Engineer: The target is a DUF2521 domain-containing protein from Bacillaceae: MNLITSFSEKRRKKQWNYERKVLRSLSITDMRKDVHQHFMTTIYMDRVSNMYLEDFAVDIGIDAFLLGSEYGRFGYFGETAEMAKSRCMDEIDIYIEQSAGQFQAWLHGSEEDEERYRQLSESFVHRWWEKGFNEGVKRYKMKLH

The starting design is an 83-residue minibinder: LLSSIRFQARKLKKLAHDVDAADRGEYDRLRDMVENLHERMIGNPSDEERAKIAREFREYLFGYFALKFRVVQKIIDDDGDDN

Computed backbone of the complex, before any changes:
């Protein structure tokens, strides 16, 4: 194992430790409530689909929250959430596409439904990304005092 | 479908570092499942085979969510050692 590989492993371990700390600030109960209000009251679906898609949306929400938290230092130094999002828009778009695609795969909606799933997924992913971003700003501030 | 399977395979790989000995068997089972699904999708399957892969991917996701939320809950419940 060379020195470069060892530094890469240490950096990856630090990232995982940071994510664990961020996860402890997250309320999974609050996220599930948001998923219900955001998707399940807006889209008709049977109980089995609801249970499944709720879990999927929560999983996406967790990843969006963690991604947002990685960019908190940019907010601390003056960037708006929108400015910081541009740095990781490709990843945000992937989360949106994956969420919308899963709703479509389970519910087999019309073209109008597909656009609605995408719009709902977009607002959901952006909202939880921004919550993570704000948490990341707070954590960066605490690190500096 | 293929992009979703690739997305999930990366998410499972990322989870590996948080999986303890008690969950290692289930992690390995899920890894074998998603790798198999990926290989079959690369082979440009028929519409019928794509439908079968999609159903099996749903089964994979049930297992993945159970593992993911169990691991995350352990992290939330544990004070953790910060190094």
């Amino acid at each position: 194992m060379n020195l470069i590989t060892s530094f890469s492993e240490k950096r990856r371990k630090k990232q995982w430790n940071y994510e664990r700390k961020v996860l402890r600030s997250l309320s999974i109960t609050d996220m599930r409530k948001d998923v219900h209000q955001h998707f399940m009251t807006t889209i008709y679906m049977d109980r089995v689909s609801n249970m499944y898609l709720e879990d999927f949306a929560v999983d996406i929400g967790i990843d969006a929250f963690l991604l947002g938290s990685e960019y908190g230092r940019f907010g601390y130094f003056g960037e708006t959430a929108e400015m910081a999002k541009s740095r990781c828009m490709d990843e945000i778009d992937i989360y949106i596409e994956q969420s919308a695609g899963q709703f479509q795969a389970w519910l087999h909606g019309s073209e109008e439904d597909e656009e609605r799933y995408r719009q709902l997924s977009e607002s959901f992913v952006h909202r939880w990304w921004e919550k993570g971003f704000n948490e990341g700003v707070k954590r960066y501030k605490m690190k500096l005092h | 479908l293929l992009s979703s399977i690739r997305f999930q395979a990366r998410k499972l790989k990322k989870l590996a570092h948080d999986v303890d000995a008690a969950d290692r068997g289930e992690y390995d089972r899920l890894r074998d499942m998603v790798e198999n699904l990926h290989e079959r999708m690369i082979g440009n399957p028929s519409d019928e085979e794509r439908a079968k892969i999609a159903r099996e991917f749903r089964e994979y996701l049930f297992g993945y969510f159970a593992l993911k939320f169990r691991v995350v809950q352990k992290i939330i419940d544990d004070d953790g050692d910060d190094n």

What does the site look like?

Analyst: It is mostly helical. Binder helices 1 and 3 lie across the target's acidic Asp55, Asp59 and Asp63, which are bordered by hydrophobic residues such as Tyr52, Phe56, Ile60 and Tyr95. They also reach target Trp16 and Arg20, and the binder's tail runs past target Arg24. Every structure and binding effect here is a computed estimate, plausible perhaps, but not measured.

Engineer: Take the start as the baseline, to be replaced whenever a variant ranks higher. Which way does the binder swap p.Asp78Glu shift affinity?

Analyst: Neither way; predicted affinity is about unchanged, so Asp78 stays. In the binder's tail, Asp78 has a backbone hydrogen bond with target Arg24, while the longer glutamate forms a salt bridge with target Arg20. One polar contact seems to substitute for another.

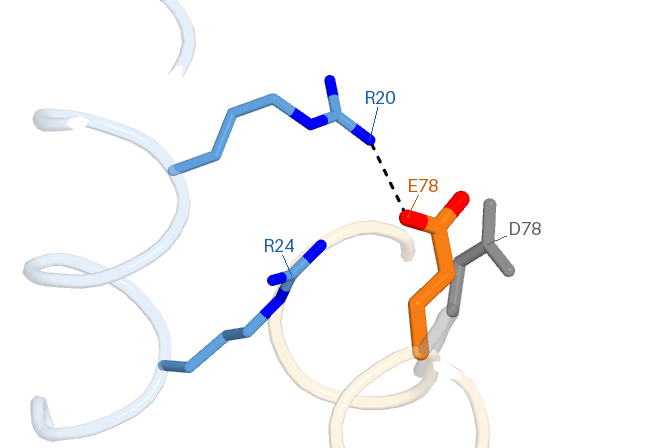
The p.Asp78Glu swap, with the old side chain gray, the new one orange, and target Arg20 and Arg24 blue. In every panel, a dashed line is a polar contact in that particular model; the text counts only contacts that most of the models share.

Engineer: Can the p.Arg58Glu variant out-bind the baseline?

Analyst: No, it is predicted to tie. Arg58, on helix 3, hydrogen-bonds to the backbone of target Ala105 and rests against Trp106. Glutamate only grazes Trp106, and elsewhere binder Phe65 leaves target Tyr52 and binder Asp82 loses its salt bridge to target Arg24. The contacts don't explain why these losses cost so little. Arg58 is kept.

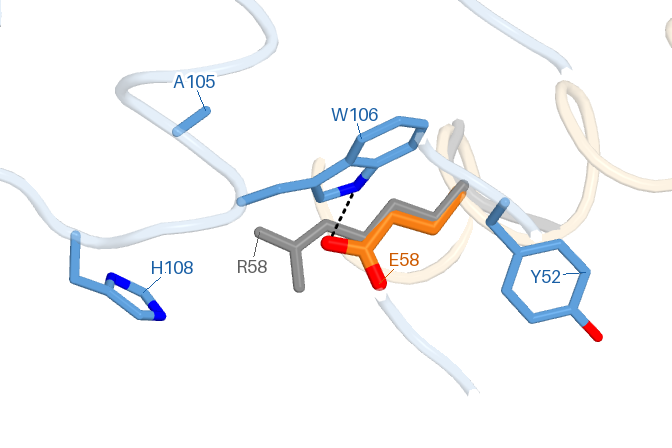
The p.Arg58Glu swap beside target Tyr52, Ala105, Trp106 and His108.

Engineer: Does p.Ser4Tyr make the binder stickier?

Analyst: No, it is modelled as about equally sticky. Ser4, early in helix 1, hydrogen-bonds to target Gln98. Tyrosine instead lies against target Phe56, Gln98 and Gln102. The added packing may just repay the lost bond, and the baseline stands.

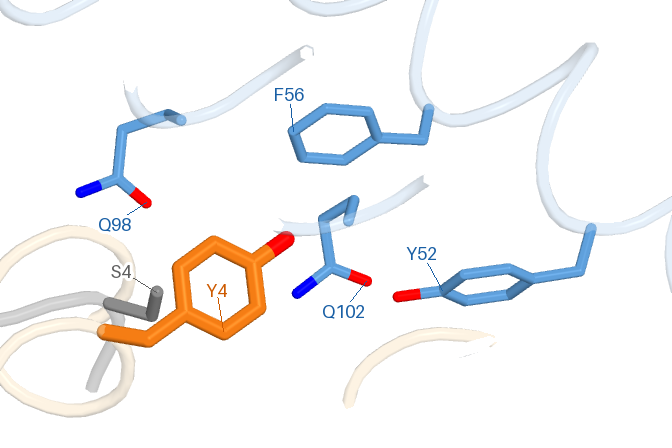
The p.Ser4Tyr swap with target Tyr52, Phe56, Gln98 and Gln102.

Engineer: Does p.Asp18His make it a better binder?

Analyst: Yes, the prediction says it does. Asp18 on helix 1 forms a salt bridge with target Arg20. Histidine gives that up, but settles against target Trp16 and Arg20 and hydrogen-bonds to Glu19. Binder Ile76 also gains contact with target Ile28. A ring that can both pack and hydrogen-bond probably suits this mixed aromatic and charged surface better than a small acid. His18 joins the baseline.

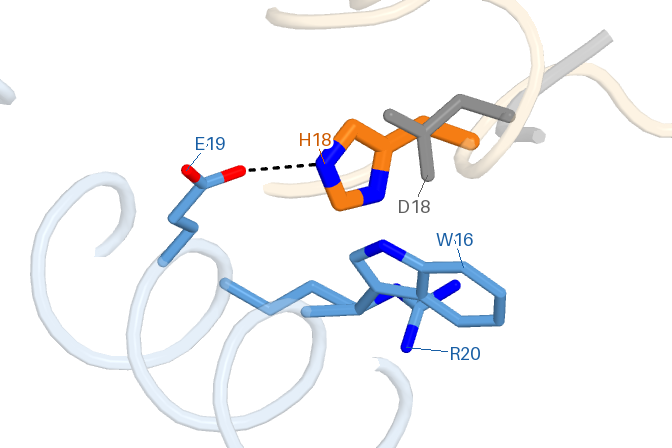
The p.Asp18His swap with target Trp16, Glu19 and Arg20.

Engineer: In which direction does p.Lys11Val move affinity?

Analyst: Downward; predicted affinity drops sharply. Lys11 reaches from helix 1 to form salt bridges with target Asp59 and Asp63. Valine is short and uncharged, and only brushes Asp63. It likely leaves those acids short of a positive partner, and its branched side chain is also less suited to a helix. Lys11 stays.

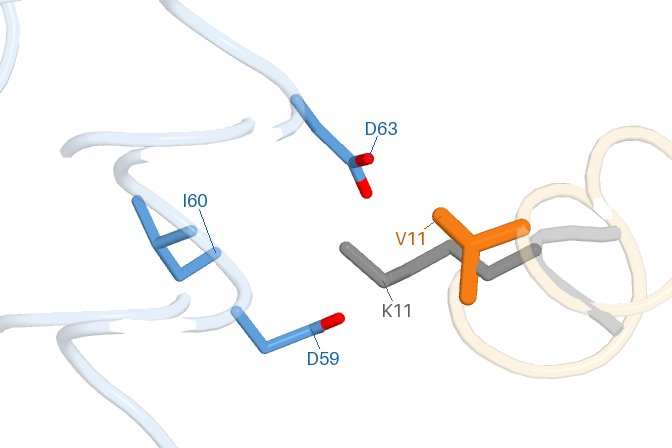
The p.Lys11Val swap with target Asp59, Ile60 and Asp63.

Engineer: Can p.Ser3Thr beat the baseline?

Analyst: No, computed binding is level. Near the tip of helix 1, serine and threonine both make only marginal contact with target Gln98, so the extra methyl group appears to have little to do. Ser3 remains.

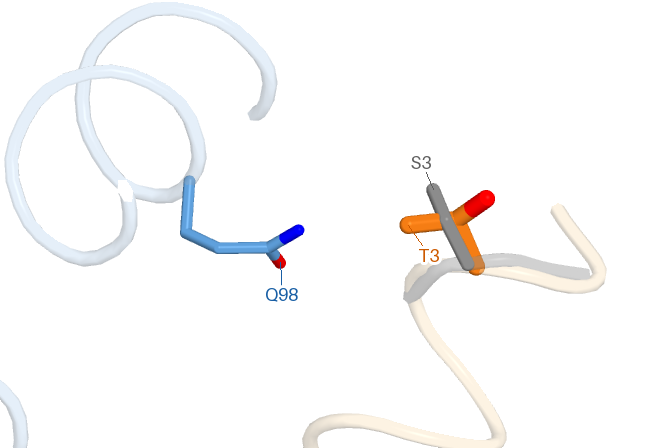
The p.Ser3Thr swap near target Gln98.

Engineer: Is the binder stickier with p.Ile75Lys?

Analyst: No, it is expected to be less sticky. Ile75 on helix 3 sits against target Arg20 and Leu23. Lysine keeps those neighbours, reaches target Trp16 and forms a salt bridge with Glu19, while binder Lys14 pairs with target Glu91. However, binder His18 stops packing against target Arg20, and binder Ile76 leaves target Ile28. The new charge pairs may not make up for disturbed packing and a charge close to a hydrophobic spot. The baseline keeps Ile75.

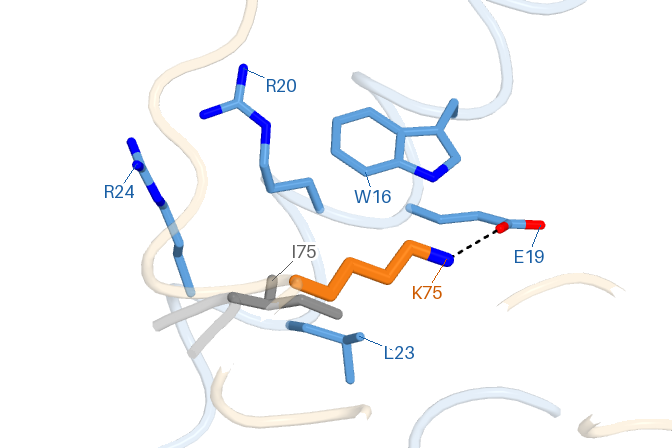
The p.Ile75Lys swap among target Trp16, Glu19, Arg20, Leu23 and Arg24.

Engineer: Does p.Phe62Ile give a better binder?

Analyst: No, it is predicted to be no different. Phe62 on helix 3 leans on target Tyr52, whereas isoleucine finds no lasting partner. Meanwhile binder His17 gains a hydrogen bond to target Trp16, and binder Asp78 a salt bridge to target Arg24. Either these compensate or the ring contributes little. Phe62 is retained.

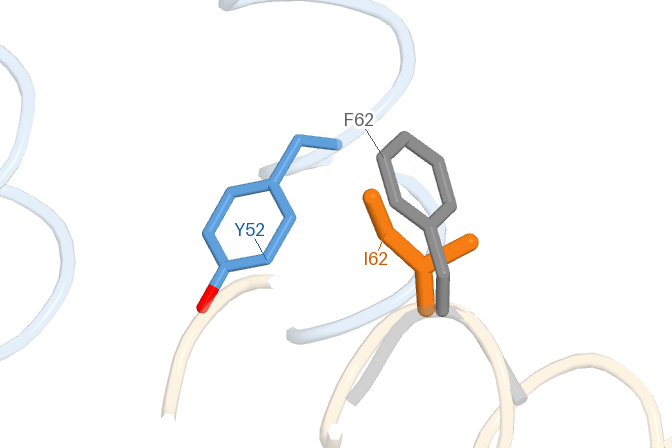
The p.Phe62Ile swap beside target Tyr52.

Engineer: Predict how p.Phe69Lys shifts affinity.

Analyst: Downward; affinity is expected to drop. Phe69 on helix 3 covers target Asp55, Val58, Asp59 and Ile62. Lysine trades that packing for a salt bridge with Asp55 and brings its charge near target Arg32, which is also positive. Binder Ile76 loses target Ile28 too. Despite the nearby acids, this spot seems to prefer a hydrophobic face over Val58 and Ile62, and Phe69 stays.

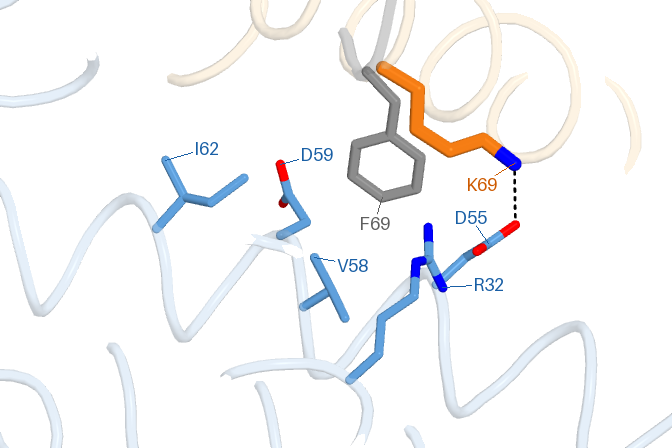
The p.Phe69Lys swap with target Arg32, Asp55, Val58, Asp59 and Ile62.

Engineer: With His18 in place, can p.Asp78Glu out-bind the baseline?

Analyst: No, it again ties in the prediction. This time glutamate replaces the backbone hydrogen bond to target Arg24 with a salt bridge to the same residue. Exposed charge pairs on a loop often gain little because water competes for them, which could account for both ties. The swap is not carried forward.

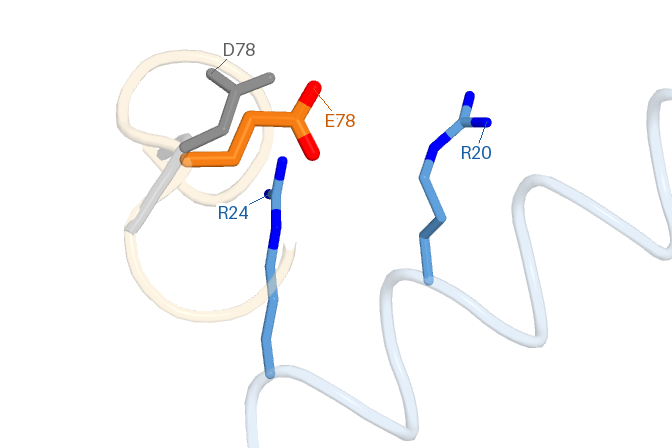
The p.Asp78Glu swap with target Arg20 and Arg24.

Engineer: Does p.Lys68Glu make the binder stickier?

Analyst: No, it is modelled as less sticky. Lys68 on helix 3 forms salt bridges with target Asp59 and Asp63 and lies along Ile62. Glutamate still touches Asp59, but puts a negative charge beside both acids. Binder Tyr64 loses its hydrogen bond and packing with Asp59, and binder Phe69 loses contact with it as well. Repulsion is the likely cause, and Lys68 is kept.

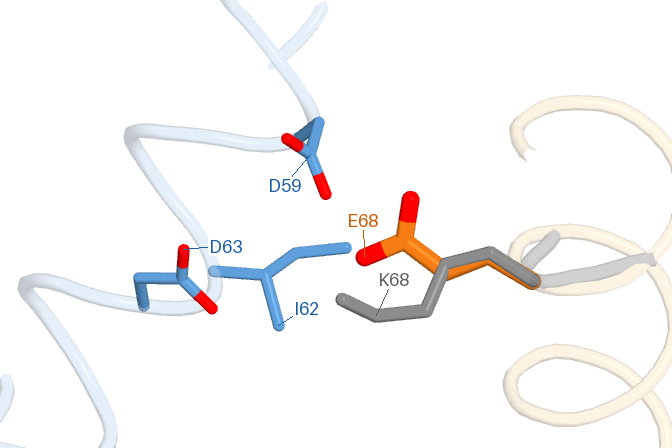
The p.Lys68Glu swap with target Asp59, Ile62 and Asp63.

Engineer: Is the p.Met33Gln variant a better binder?

Analyst: No, predicted binding is much the same. Position 33 is on binder helix 2, where neither side chain keeps contact with the target, so the interface presumably feels little of the swap. Met33 remains.

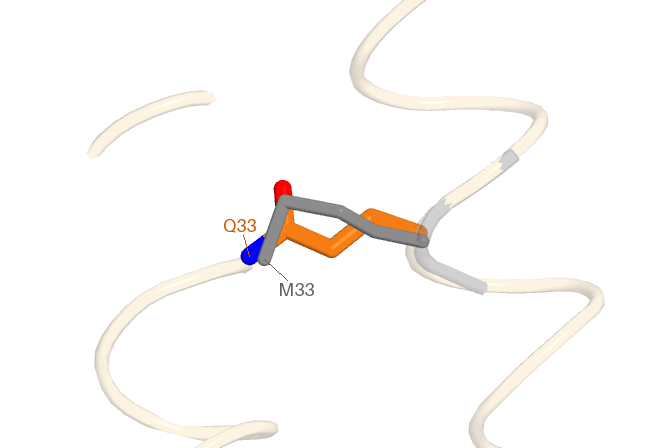
The p.Met33Gln swap, with no target residue near enough to be drawn.

Engineer: Which way does p.Arg58His move affinity?

Analyst: Neither way, by the prediction. In this baseline Arg58 rests against target Trp106, and histidine does likewise. Since glutamate also ties here, the position seems indifferent to charge. The baseline is unchanged.

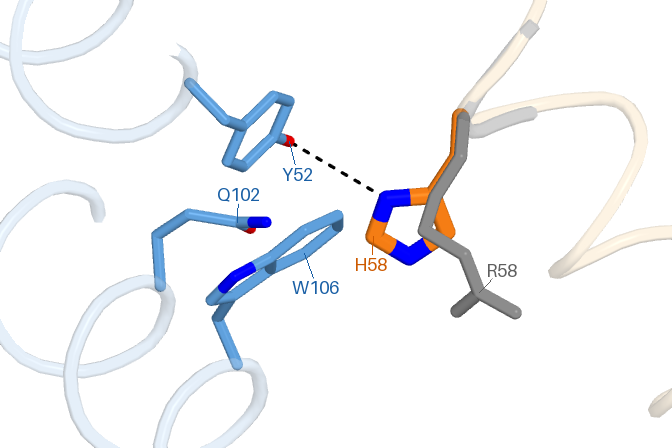
The p.Arg58His swap with target Tyr52, Gln102 and Trp106.

Engineer: Can the p.Phe65Leu variant out-bind the baseline?

Analyst: Yes, it is predicted to. In the baseline, Phe65 on helix 3 contacts target Asp55, Phe56 and Asp59. Leucine holds these and adds Tyr52. Binder Phe62 now reaches target Trp106, and binder Ile75 gains a backbone hydrogen bond with target Arg24, though binder Phe69 and Ile76 lose target Asp59 and Ile28, respectively. A smaller hydrophobic side chain may let the helix seat more comfortably. Leu65 joins His18 in the baseline.

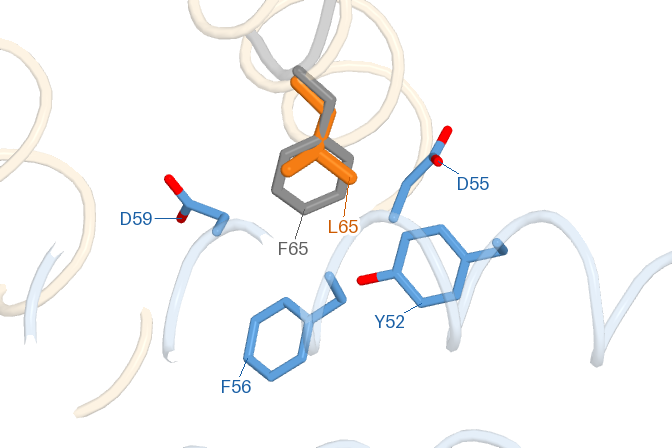
The p.Phe65Leu swap with target Tyr52, Asp55, Phe56 and Asp59.

Engineer: Do p.Leu61Met, p.Asp78Asn and p.Asp79Pro together make it stickier?

Analyst: Yes, it is computed to be stickier. On helix 3, Leu61 touches target Tyr52, and the longer, flexible methionine extends to Phe56 as well. In the tail, Asn78 makes a backbone hydrogen bond with target Arg24, which Asp78 only skims in this baseline, while Pro79 gives up most of Asp79's packing against that arginine. Binder Ser3 also gains a hydrogen bond to target Gln98. Broader packing or a stiffer tail could be responsible, but no variant separates the swaps. All three enter the baseline.

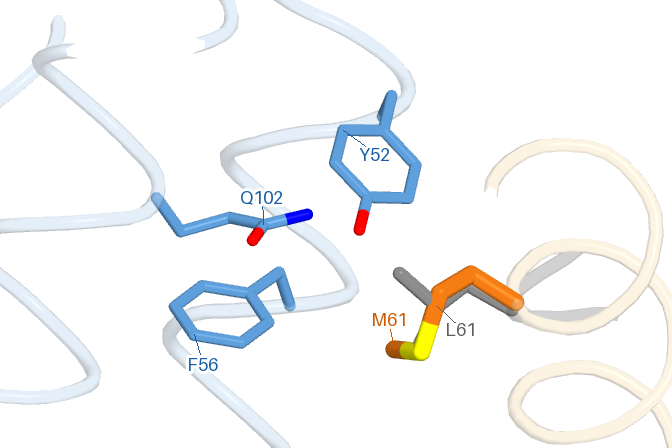
The p.Leu61Met swap with target Tyr52, Phe56 and Gln102.

Engineer: Does p.Phe7Asn make it a better binder?

Analyst: No, the prediction is a worse one. Phe7 on helix 1 nestles among target Ile60, Ile94, Tyr95 and Gln98. Small, polar asparagine scarcely reaches Ile94 and Gln98. Binder Ser3 and Ser4 lose their hydrogen bonds to Gln98, and binder Tyr64 its bond to target Asp59, although binder Val72 picks up target Ile28. The ring probably anchors this end of the helix. Phe7 stays.

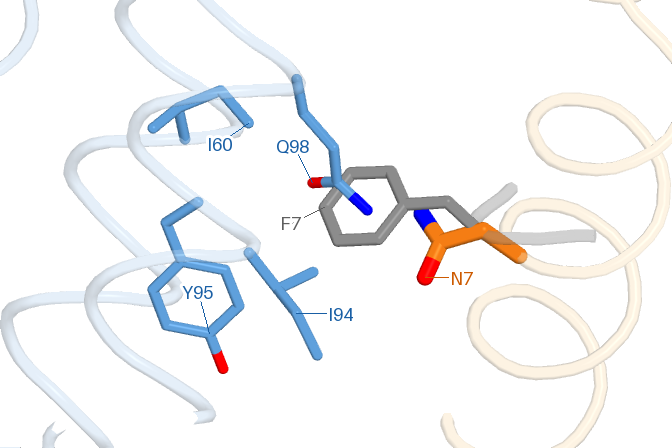
The p.Phe7Asn swap among target Ile60, Ile94, Tyr95 and Gln98.

Engineer: In which direction does p.His17Ala shift affinity?

Analyst: Neither; modelled affinity holds about steady. His17 on helix 1 touches target Trp16 and has a backbone hydrogen bond with target Arg20. Alanine loses the bond but still meets Trp16, and binder Lys14 gains a salt bridge with target Glu91. The ring appears dispensable, but with no advantage from the swap, His17 remains.

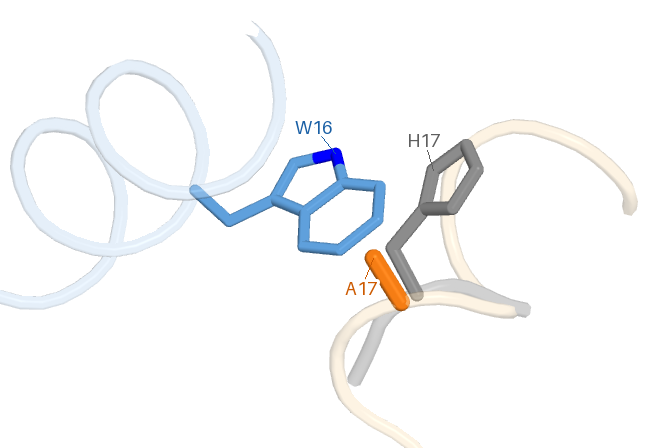
The p.His17Ala swap beside target Trp16.

Engineer: Which design ranks highest overall?

Analyst: The one carrying p.Asp18His, p.Leu61Met, p.Phe65Leu, p.Asp78Asn and p.Asp79Pro: LLSSIRFQARKLKKLAHHVDAADRGEYDRLRDMVENLHERMIGNPSDEERAKIAREFREYMFGYLALKFRVVQKIIDNPGDDN

Its predicted binding is far better than the start's, and its interface is modelled with confidence.

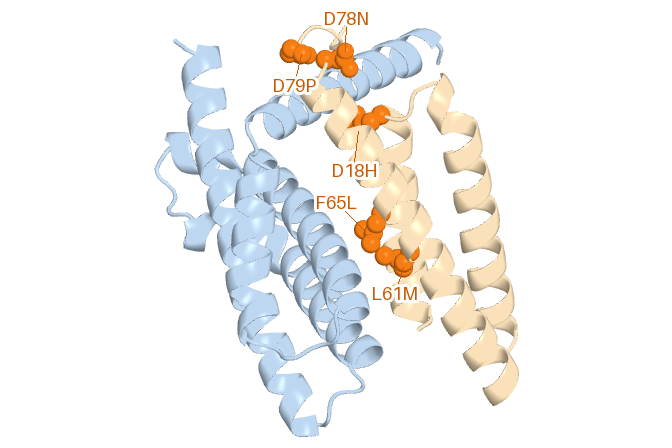
The whole final complex, with the target pale blue, the binder pale orange, and side chains that differ from the start as orange spheres.

Engineer: So what does this target want from a binder?

Analyst: The predictions favor positive charge facing target Asp59 and Asp63, supplied by binder Lys11 and Lys68, with hydrophobic packing around it. That means a large nonpolar side chain like Phe7 against target Ile60, Ile94 and Tyr95, Phe69 over target Val58 and Ile62, and Ile75 beside target Leu23. At binder position 65 they favor leucine over phenylalanine, and at 18 a histidine that packs and hydrogen-bonds over an aspartate. Binder Met61, Asn78 and Pro79 are favored as a set.

The swaps tried at binder positions 3, 4, 17, 33, 58 and 62, and glutamate at 78, make little predicted difference. The predictions argue against removing the charge at 11, reversing it at 68, or making 7 small and polar. They also disfavor lysine at 69 or 75, even though it gains a salt bridge at either position.